Reading an antibody interface on a PqqD family chaperone

The target is an HPr-rel-A system PqqD family peptide chaperone, or possibly one domain of it, from an unclassified Halalkaliarchaeum. Its binding site combines a strand, the adjoining loops and a neighbouring helix.

Target sequence: MTNLTPDSLVVANDSSLATTLDDEVVVYNEEEGSYQSLTGTGPEIWESIQEPTRVREIQRSVAETYDVEPERCEEDVLQFLRELGDTGLLETVDEYSK

Starting antibody Fv: VH: QVQLVESGGGLIQPGGSLRLSCAVSGFDVDKYPMTWVRQAPGKGLEWVSVITTQEILSYADSVVGRFTISRDNSKNTLYLQMNSLRAEDTAVYYCASNDNSGKSYAYFAYWGQGTLVTVSS VL: DIQMTQSPSTLSASVGDRVTITCRASQSLSGRMAWYQQKPGKAPKLLIYDTTNLQSGVPSRFSGSGSGTEFTLTISSLQPDDFATYYCQQDRSSTKSTFGQGTKVDIK

Co-folded model of the target and the binder:
């Protein structure tokens, strides 16, 4: 998902099933037929995308929570979201509907 | 020069555990996705697991719940923890990586020599 | 899951022959196919990536083509070094790959 920008509106894919085990989120990806695990800052990002959220809002939240350099955090969050999109766990929301 | 070196294979009984290591040189282990691929004797290649640069972990259905992929950036090493081993897990285990920085993950340009795991009574 | 089926499973050929190996996917692909060569006791070696691109150091007698559900690896003039097993591989997502079952190229 290489076209994400800070203005993109993103949400977790509706066809995934997730549970929390210790400090991990374990997701079954029905489209891929695979199990994926999210660690580190991944579980917090996953929680924030259970409802449609702007990428820049996720970047801000992670930077505040973990007290990290904003520019490095922005790149890392963006890359994480791209990886989620590539696995089919993330969708972009079409803003013109309804 | 890129080099991947697997170790930790051996003979184990069903239900046992092993941890495989892949020592990485020539690039940082967290810079590209790192993959385990296995090959049973006389059989084809089977993808097993990957850890992405942002620590998304993924597993084949045949190993999920039993195998755990991980890395240690300070040792520049990839690991595969294999629990509840079965006879069908008998294979040469390769670590493999792409060298394409975010362009495509469709191919494995680098492979280790493999380490043999034999699961037998 | 995408199933990858190679044909033929085994072929016999002579030095100088044109060899074609076919890989069929159960679903249409976006053109992300790779090909590997493997000799006994050795790790696989990447030959072709992204369907048509020749990996550095691979002889130009190797070529790849295809789209949709059907992809081919071609060896224009078989050399003694080319007797090996060949695998196709697709990456439907950045985190899951599927290999074909292999094609063994033997000396006729």
């Amino acid at each position: 998902m290489t076209n994400l920008t800070p203005d993109s509106l993103v949400v977790a894919n509706d066809s995934s099933l997730a549970t929390t085990l210790d400090d991990e989120v374990v997701v079954y990806n029905e489209e891929e037929g695979s199990y994926q695990s999210l660690t580190g800052t991944g579980p917090e990002i996953w929680e924030s995308i259970q409802e449609p959220t702007r990428v820049r809002e996720i970047q801000r939240s992670v930077a505040e929570t973990y007290d990290v350099e904003p520019e490095r955090c922005e790149e890392d969050v963006l890359q994480f979201l791209r990886e989620l999109g590539d696995t089919g766990l993330l969708e972009t929301v079409d803003e013109y509907s309804k | 020069q890129v080099q991947l070196v697997e170790s930790g294979g051996g003979l184990i009984q069903p239900g046992g555990s092993l941890r495989l290591s892949c020592a990485v040189s020539g690039f940082d282990v967290d810079k590209y996705p790192m993959t385990w691929v296995r090959q049973a004797p006389g059989k084809g290649l089977e993808w097993v697991s990957v850890i992405t640069t942002q620590e998304i972990l993924s597993y084949a259905d045949s190993v999920v719940g039993r195998f755990t992929i991980s890395r240690d950036n300070s040792k520049n090493t990839l690991y595969l923890q294999m629990n509840s081993l079965r006879a069908e897990d008998t294979a040469v285990y390769y670590c493999a990586s792409n060298d394409n920085s975010g362009k495509s993950y469709a191919y494995f340009a680098y492979w280790g020599q493999g380490t043999l795991v034999t699961v037998s009574s | 899951d995408i199933q990858m089926t190679q044909s033929p499973s085994t072929l016999s050929a002579s030095v100088g022959d044109r060899v074609t190996i076919t890989c069929r996917a159960s679903q249409s692909l976006s053109g992300r196919m790779a090909w590997y060569q493997q000799k006994p006791g050795k790790a696989p070696k990447l030959l072709i990536y992204d369907t048509t691109n020749l990996q550095s150091g691979v002889p130009s007698r190797f070529s790849g083509s295809g789209s949709g559900t059907e992809f081919t690896l071609t060896i224009s003039s078989l050399q003694p070094d080319d007797f090996a097993t060949y695998y196709c591989q697709q990456d439907r997502s950045s985190t899951k790959s599927t290999f074909g079952q292999g094609t063994k190229v033997d000396i006729k």

Numbering runs sequentially along each chain. Antibody residues are marked VH or VL, and unmarked residues belong to the target. Initially, CDR-H2 pairs with the strand at Tyr35 and Ser37 and meets the helix around Phe80 and Glu83, while CDR-L3 reaches Glu32 and Thr87.

All structures here are computed, and each effect comes from comparing predicted interfaces rather than from measurement. Each round mutates the current lead and is judged against it.

Problem: Round 1 makes VH E55R in CDR-H2. What does reversing this charge do?

Solution: It is predicted to be tolerated, and the starting design remains the lead. The glutamate hydrogen-bonds to Thr39, whereas arginine only grazes Ser37 and Thr39. New contacts elsewhere, including bonds from VH Ser58 to the Tyr35 backbone and VL Thr95 to Glu32, may compensate.

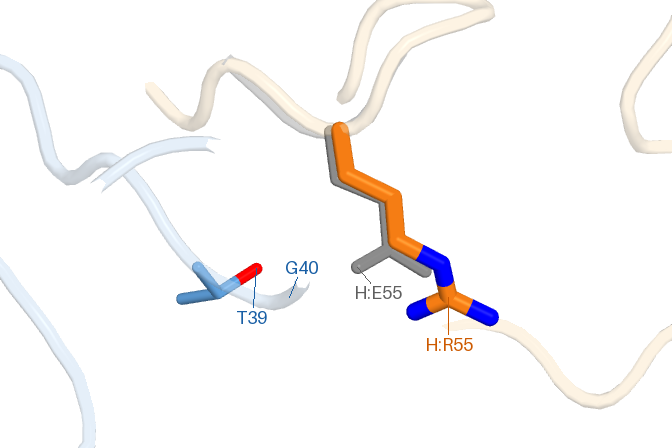
VH E55R near Thr39 and Gly40, with the old side chain gray, the new one orange and target residues blue. Here and below, any dashes link polar atoms that lie close in one sampled model; only those that persist from model to model count as bonds in the text.

Problem: Round 2 combines VH Q54Y+S58D+Y59V, all in CDR-H2. How does the design fare?

Solution: The prediction is severely damaging, with no reliable binding pose. In the lead, VH Gln54 rests against Gln79, Phe80 and Glu83, and its backbone bonds to Glu83. VH Ser58 skims the strand, and VH Tyr59 pairs with the Tyr35 backbone. Both helix and strand contacts are at stake, so no single mutation can be blamed.

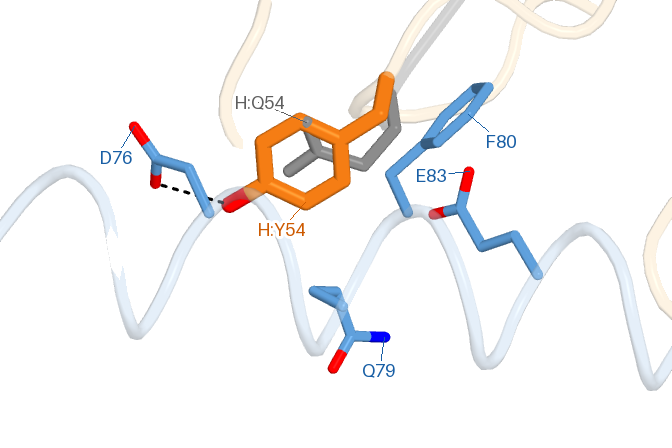
VH Q54Y beside Asp76, Gln79, Phe80 and Glu83.

Problem: What happens in round 3, with VH Q54R+S58A?

Solution: This pair is predicted to be highly damaging, and no dependable complex emerges. Arginine might seem suited to an acidic helix, but it may be too long for the glutamine's place. The accompanying alanine leaves that explanation uncertain.

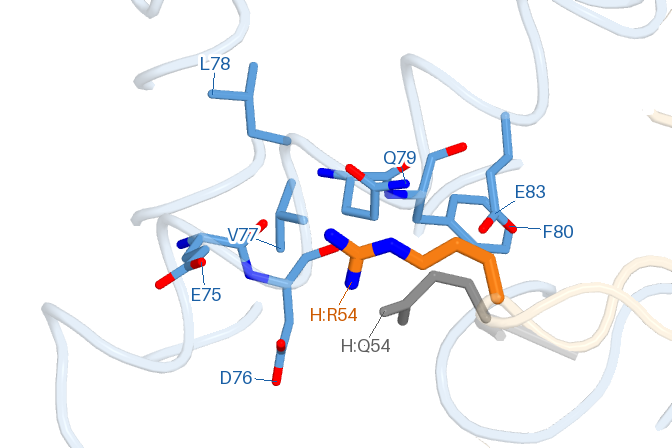
VH Q54R laid onto the earlier design's pose, near Asp76, Gln79, Phe80 and Glu83.

Problem: Round 4 shortens two CDR-L3 side chains with VL R92G+T95A. What follows?

Solution: The change is predicted to be advantageous and becomes the current lead. Glycine gives up the arginine's faint contact with Glu31 and Glu32. Alanine loses the threonine's hydrogen bond to Gln36 but stays against Thr87. These losses do not explain the gain, although smaller residues may let the loop settle more comfortably.

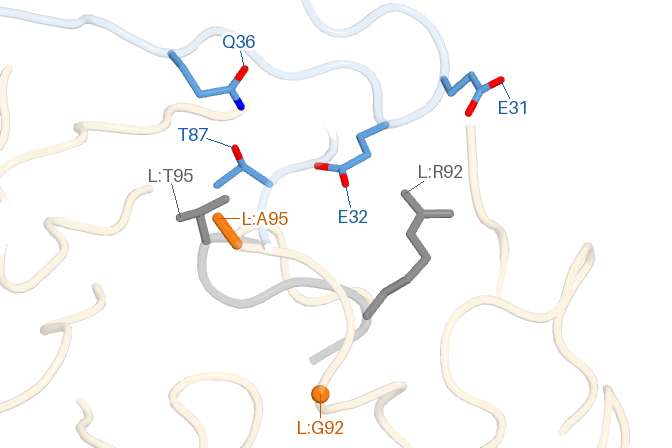
VL R92G+T95A with Glu31, Glu32, Gln36 and Thr87.

Problem: How does CDR-H2 respond to VH Q54W+L57H in round 5?

Solution: A heavily damaging effect is predicted, and the antibody cannot be placed reliably. Tryptophan adds bulk at the helix, while histidine replaces a leucine that lies against Ser37 and pairs with its backbone. Either could disturb the fit.

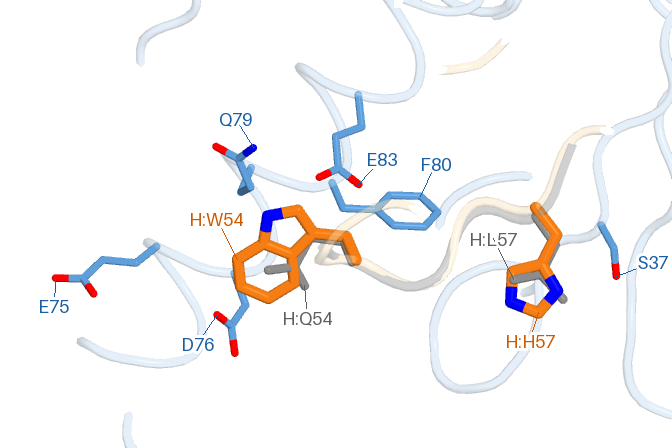
VH Q54W+L57H laid onto the earlier design's pose, near Ser37, Gln79, Phe80 and Glu83.

Problem: Round 6 tests VH Q54Y alone. What is its effect?

Solution: It is predicted to be severely damaging. The glutamine's contacts with Gln79, Phe80 and Glu83 give way to an uncertain pose. This mutation is therefore sufficient to upset the model, perhaps because a rigid ring adapts poorly to the helix surface.

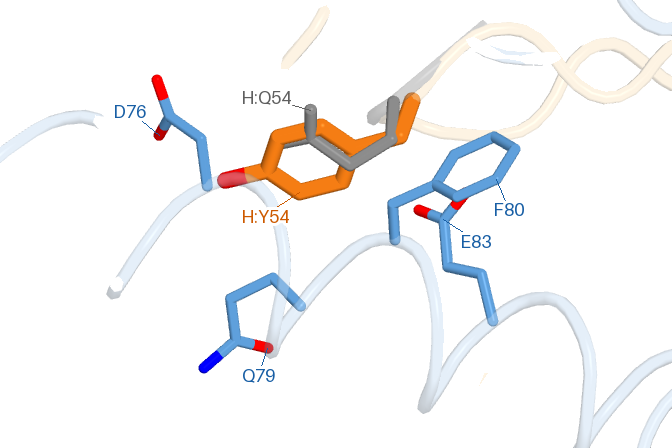
VH Q54Y against Asp76, Gln79, Phe80 and Glu83.

Problem: What comes of VH Q54R+S58A+Y105S in round 7?

Solution: The trio is predicted to be very damaging, again without a trustworthy pose. Serine removes the CDR-H3 ring that leans on Asp86. The other two mutations already fared badly together, so its own cost is unknown.

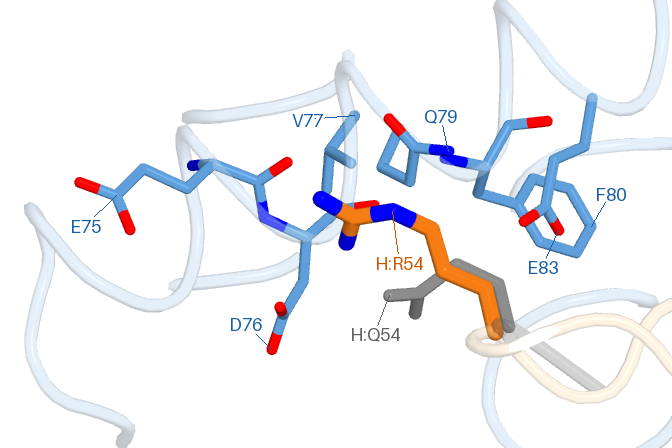
VH Q54R laid onto the earlier design's pose, beside Asp76, Gln79, Phe80 and Glu83.

Problem: Round 8 introduces VH I56V+L57I+Y105T. How are these received?

Solution: They are predicted to be strongly damaging, leaving the pose unresolved. VH Ile56 nestles between strand and helix, touching Gln36, Leu38, Phe80, Glu83 and Leu84. Valine may underfill this largely hydrophobic patch, though the residues facing Ser37 and Asp86 change too.

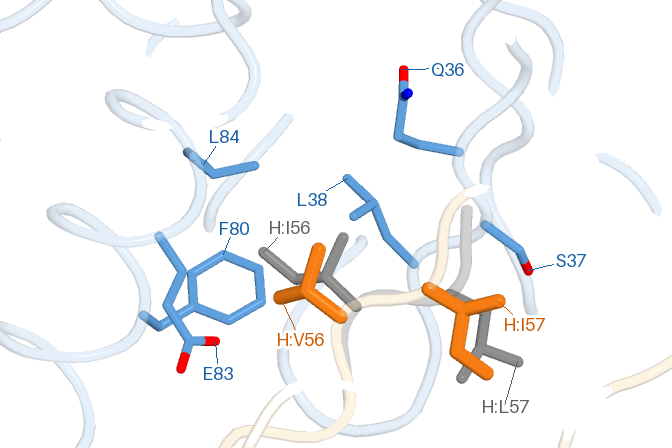
VH I56V+L57I laid onto the earlier design's pose, with Ser37, Leu38, Phe80 and Leu84.

Problem: Round 9 places VH P33Y in CDR-H1. What does the ring do?

Solution: It is predicted to be advantageous and is carried forward in the current lead. Proline makes no lasting target contact, while tyrosine reaches Glu83. Its greater reach probably extends the interface along the helix.

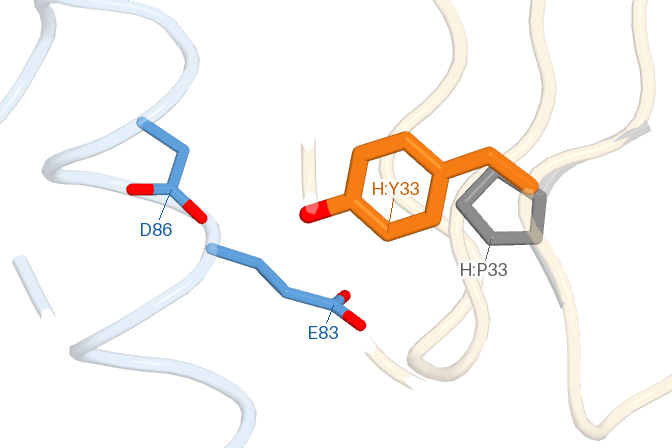
VH P33Y near Glu83 and Asp86.

Problem: What does VH Q54Y+K103Y, spanning CDR-H2 and CDR-H3, do in round 10?

Solution: The combination is predicted to be damaging. VH Tyr54 keeps the glutamine's helix contacts and adds a hydrogen bond to Asp76. VH Tyr103 brushes Met1, where lysine had no consistent partner. Further contacts appear elsewhere, so the contacts alone do not account for the decline.

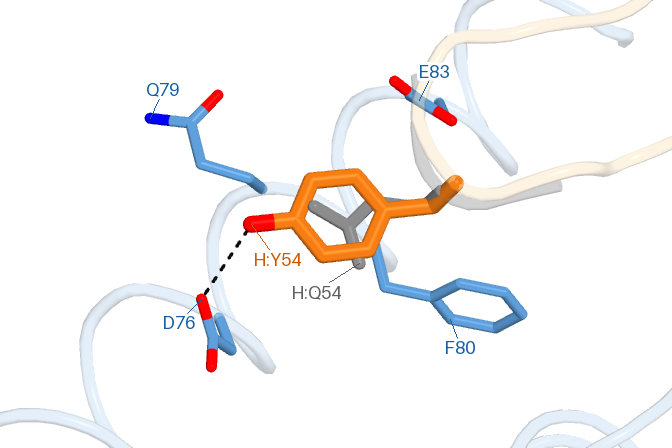
VH Q54Y with Asp76, Gln79, Phe80 and Glu83.

Problem: Round 11 pairs VH I56E+VL K96T. How does the interface respond?

Solution: The predicted effect is severely damaging, with no credible docking. Glutamate would bring a negative charge among Leu38, Phe80 and Leu84, next to acidic Glu83, which is a plausible cause. The replaced lysine only skims Glu32, Gly33 and Ser34, but its loss may contribute.

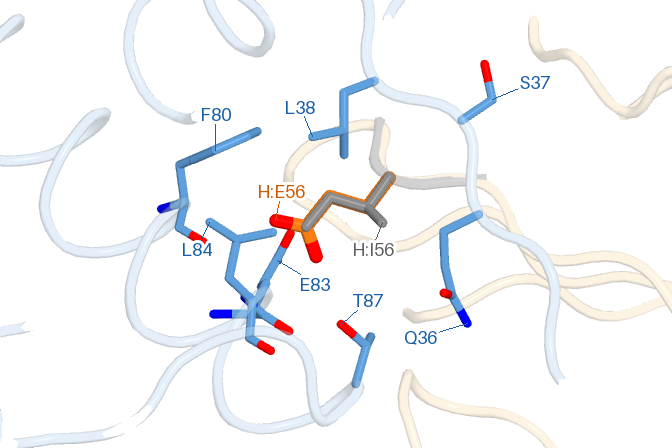
VH I56E laid onto the earlier design's pose, among Leu38, Phe80, Glu83 and Leu84.

Problem: Round 12 removes a hydroxyl with VH Y33F. What is the result?

Solution: This is predicted to be highly damaging. Both rings lie against Glu83, so that contact does not explain the drop. The hydroxyl appears to matter, perhaps as a hydrogen-bond donor to the acidic surface.

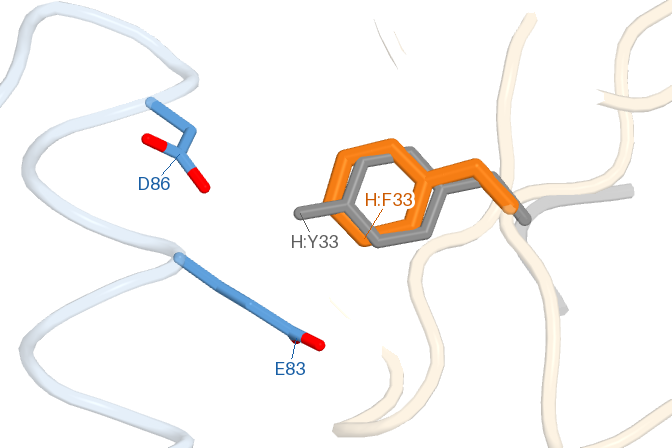
VH Y33F beside Glu83 and Asp86.

Problem: In round 13, how does VH Q54Y fare alone, with VH Tyr33 now present?

Solution: It is predicted to be damaging. Tyrosine bonds to Asp76 and retains Gln79 and Glu83, but loses the glutamine's contact with Phe80, while VH Ile56 gains Thr87. The added bond evidently does not make up for the substitution.

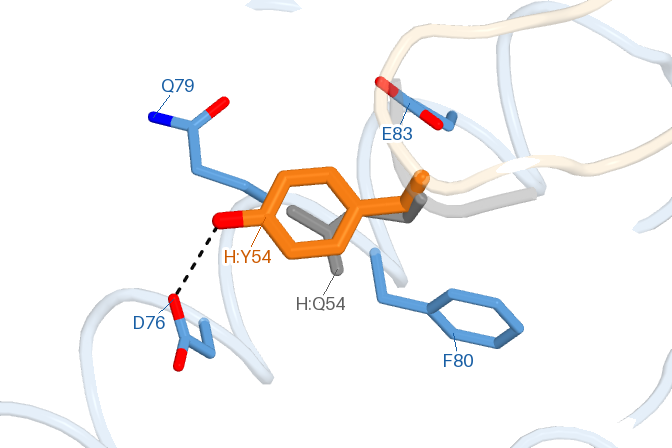
VH Q54Y facing Asp76, Gln79, Phe80 and Glu83.

Problem: Round 14 brings together VH S58A+K103Y+A106K across CDR-H2 and CDR-H3. What happens?

Solution: The set is predicted to be advantageous and becomes the current lead. Alanine settles against Gln36, which serine only grazed, and VH Ile56 loses that contact. Neither mutated CDR-H3 position touches the target consistently, before or after. Elsewhere, VH Tyr105 meets Asp86, and VL Ala95 gains Gln36 and a backbone bond with Thr87. The interface may be seating better overall, but credit cannot be divided among the mutations.

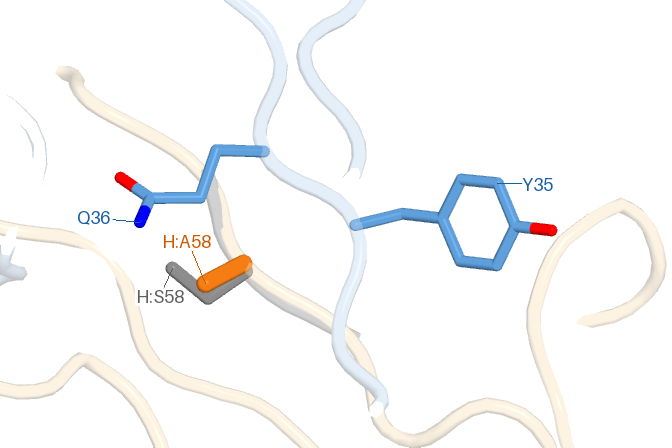
VH S58A beside Tyr35 and Gln36.

Problem: What does VH Q54Y do to this lead in round 15?

Solution: A severely damaging outcome is predicted. Tyrosine preserves the helix contacts and bonds to Asp76, but CDR-L3 trades a backbone bond between VL Ser94 and Asp86 for one between VL Ser93 and Gly88. This suggests that the ring shifts the wider fit.

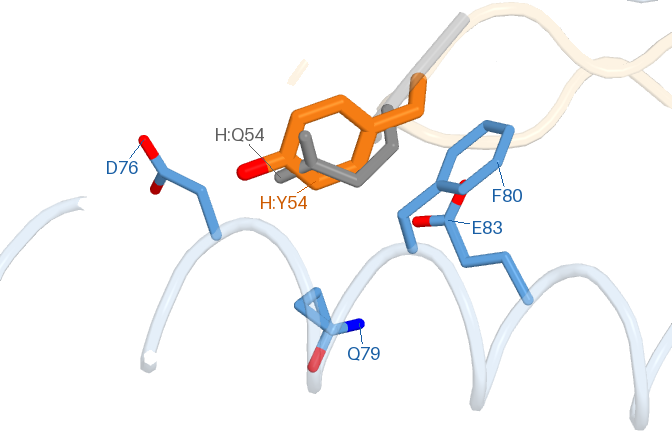
VH Q54Y near Asp76, Gln79, Phe80 and Glu83.

Problem: Round 16 adds an acidic CDR-H3 residue in VH Q54Y+G102D. How does it compare?

Solution: It is predicted to be strongly damaging. Tyrosine again bonds to Asp76, and the aspartate, like the glycine, has no stable target partner. The same CDR-L3 trade occurs. VH Lys106 gains a bond to the Asp86 backbone, but VH Thr52 loses packing against Glu83 and VH Tyr105 against Asp86.

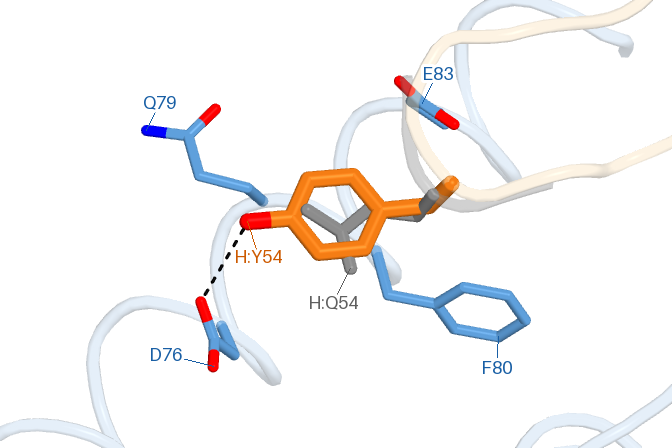
VH Q54Y alongside Asp76, Gln79, Phe80 and Glu83.

The best design comes from round 14 and carries VH P33Y+S58A+K103Y+A106K with VL R92G+T95A. It is predicted to be far better than the start, with a confidently modelled interface.

Final sequence: VH: QVQLVESGGGLIQPGGSLRLSCAVSGFDVDKYYMTWVRQAPGKGLEWVSVITTQEILAYADSVVGRFTISRDNSKNTLYLQMNSLRAEDTAVYYCASNDNSGYSYKYFAYWGQGTLVTVSS VL: DIQMTQSPSTLSASVGDRVTITCRASQSLSGRMAWYQQKPGKAPKLLIYDTTNLQSGVPSRFSGSGSGTEFTLTISSLQPDDFATYYCQQDGSSAKSTFGQGTKVDIK

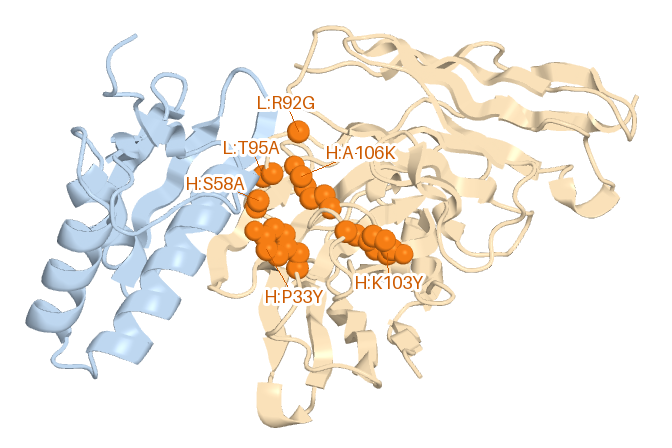
The whole final complex, with the target pale blue, the antibody pale orange and side chains that differ from the start as orange spheres.

For this target, the predictions favor a CDR-H2 that bridges strand and helix. VH Leu57 and VH Tyr59 pair through their backbones with Ser37 and Tyr35, while VH Thr52 and VH Thr53 hydrogen-bond to Glu83. Between strand and helix, hydrophobic VH Ile56 covers Leu38, Phe80 and Leu84.

They also favor glutamine at VH 54 and tyrosine at VH 33, which in the final model rests on Glu83 and hydrogen-bonds to Asp86. Small residues at VH 58, VL 92 and VL 95 belong to favored combinations, with CDR-L3 bonding through its backbone to Glu32, Asp86 and Thr87.

The changes to avoid are tyrosine at VH 54, even when it offers another hydrogen bond, and loss of the VH Tyr33 hydroxyl. Arginine or tryptophan at VH 54 and smaller or charged residues at VH 56 also look unfavorable, though these appear only in combinations.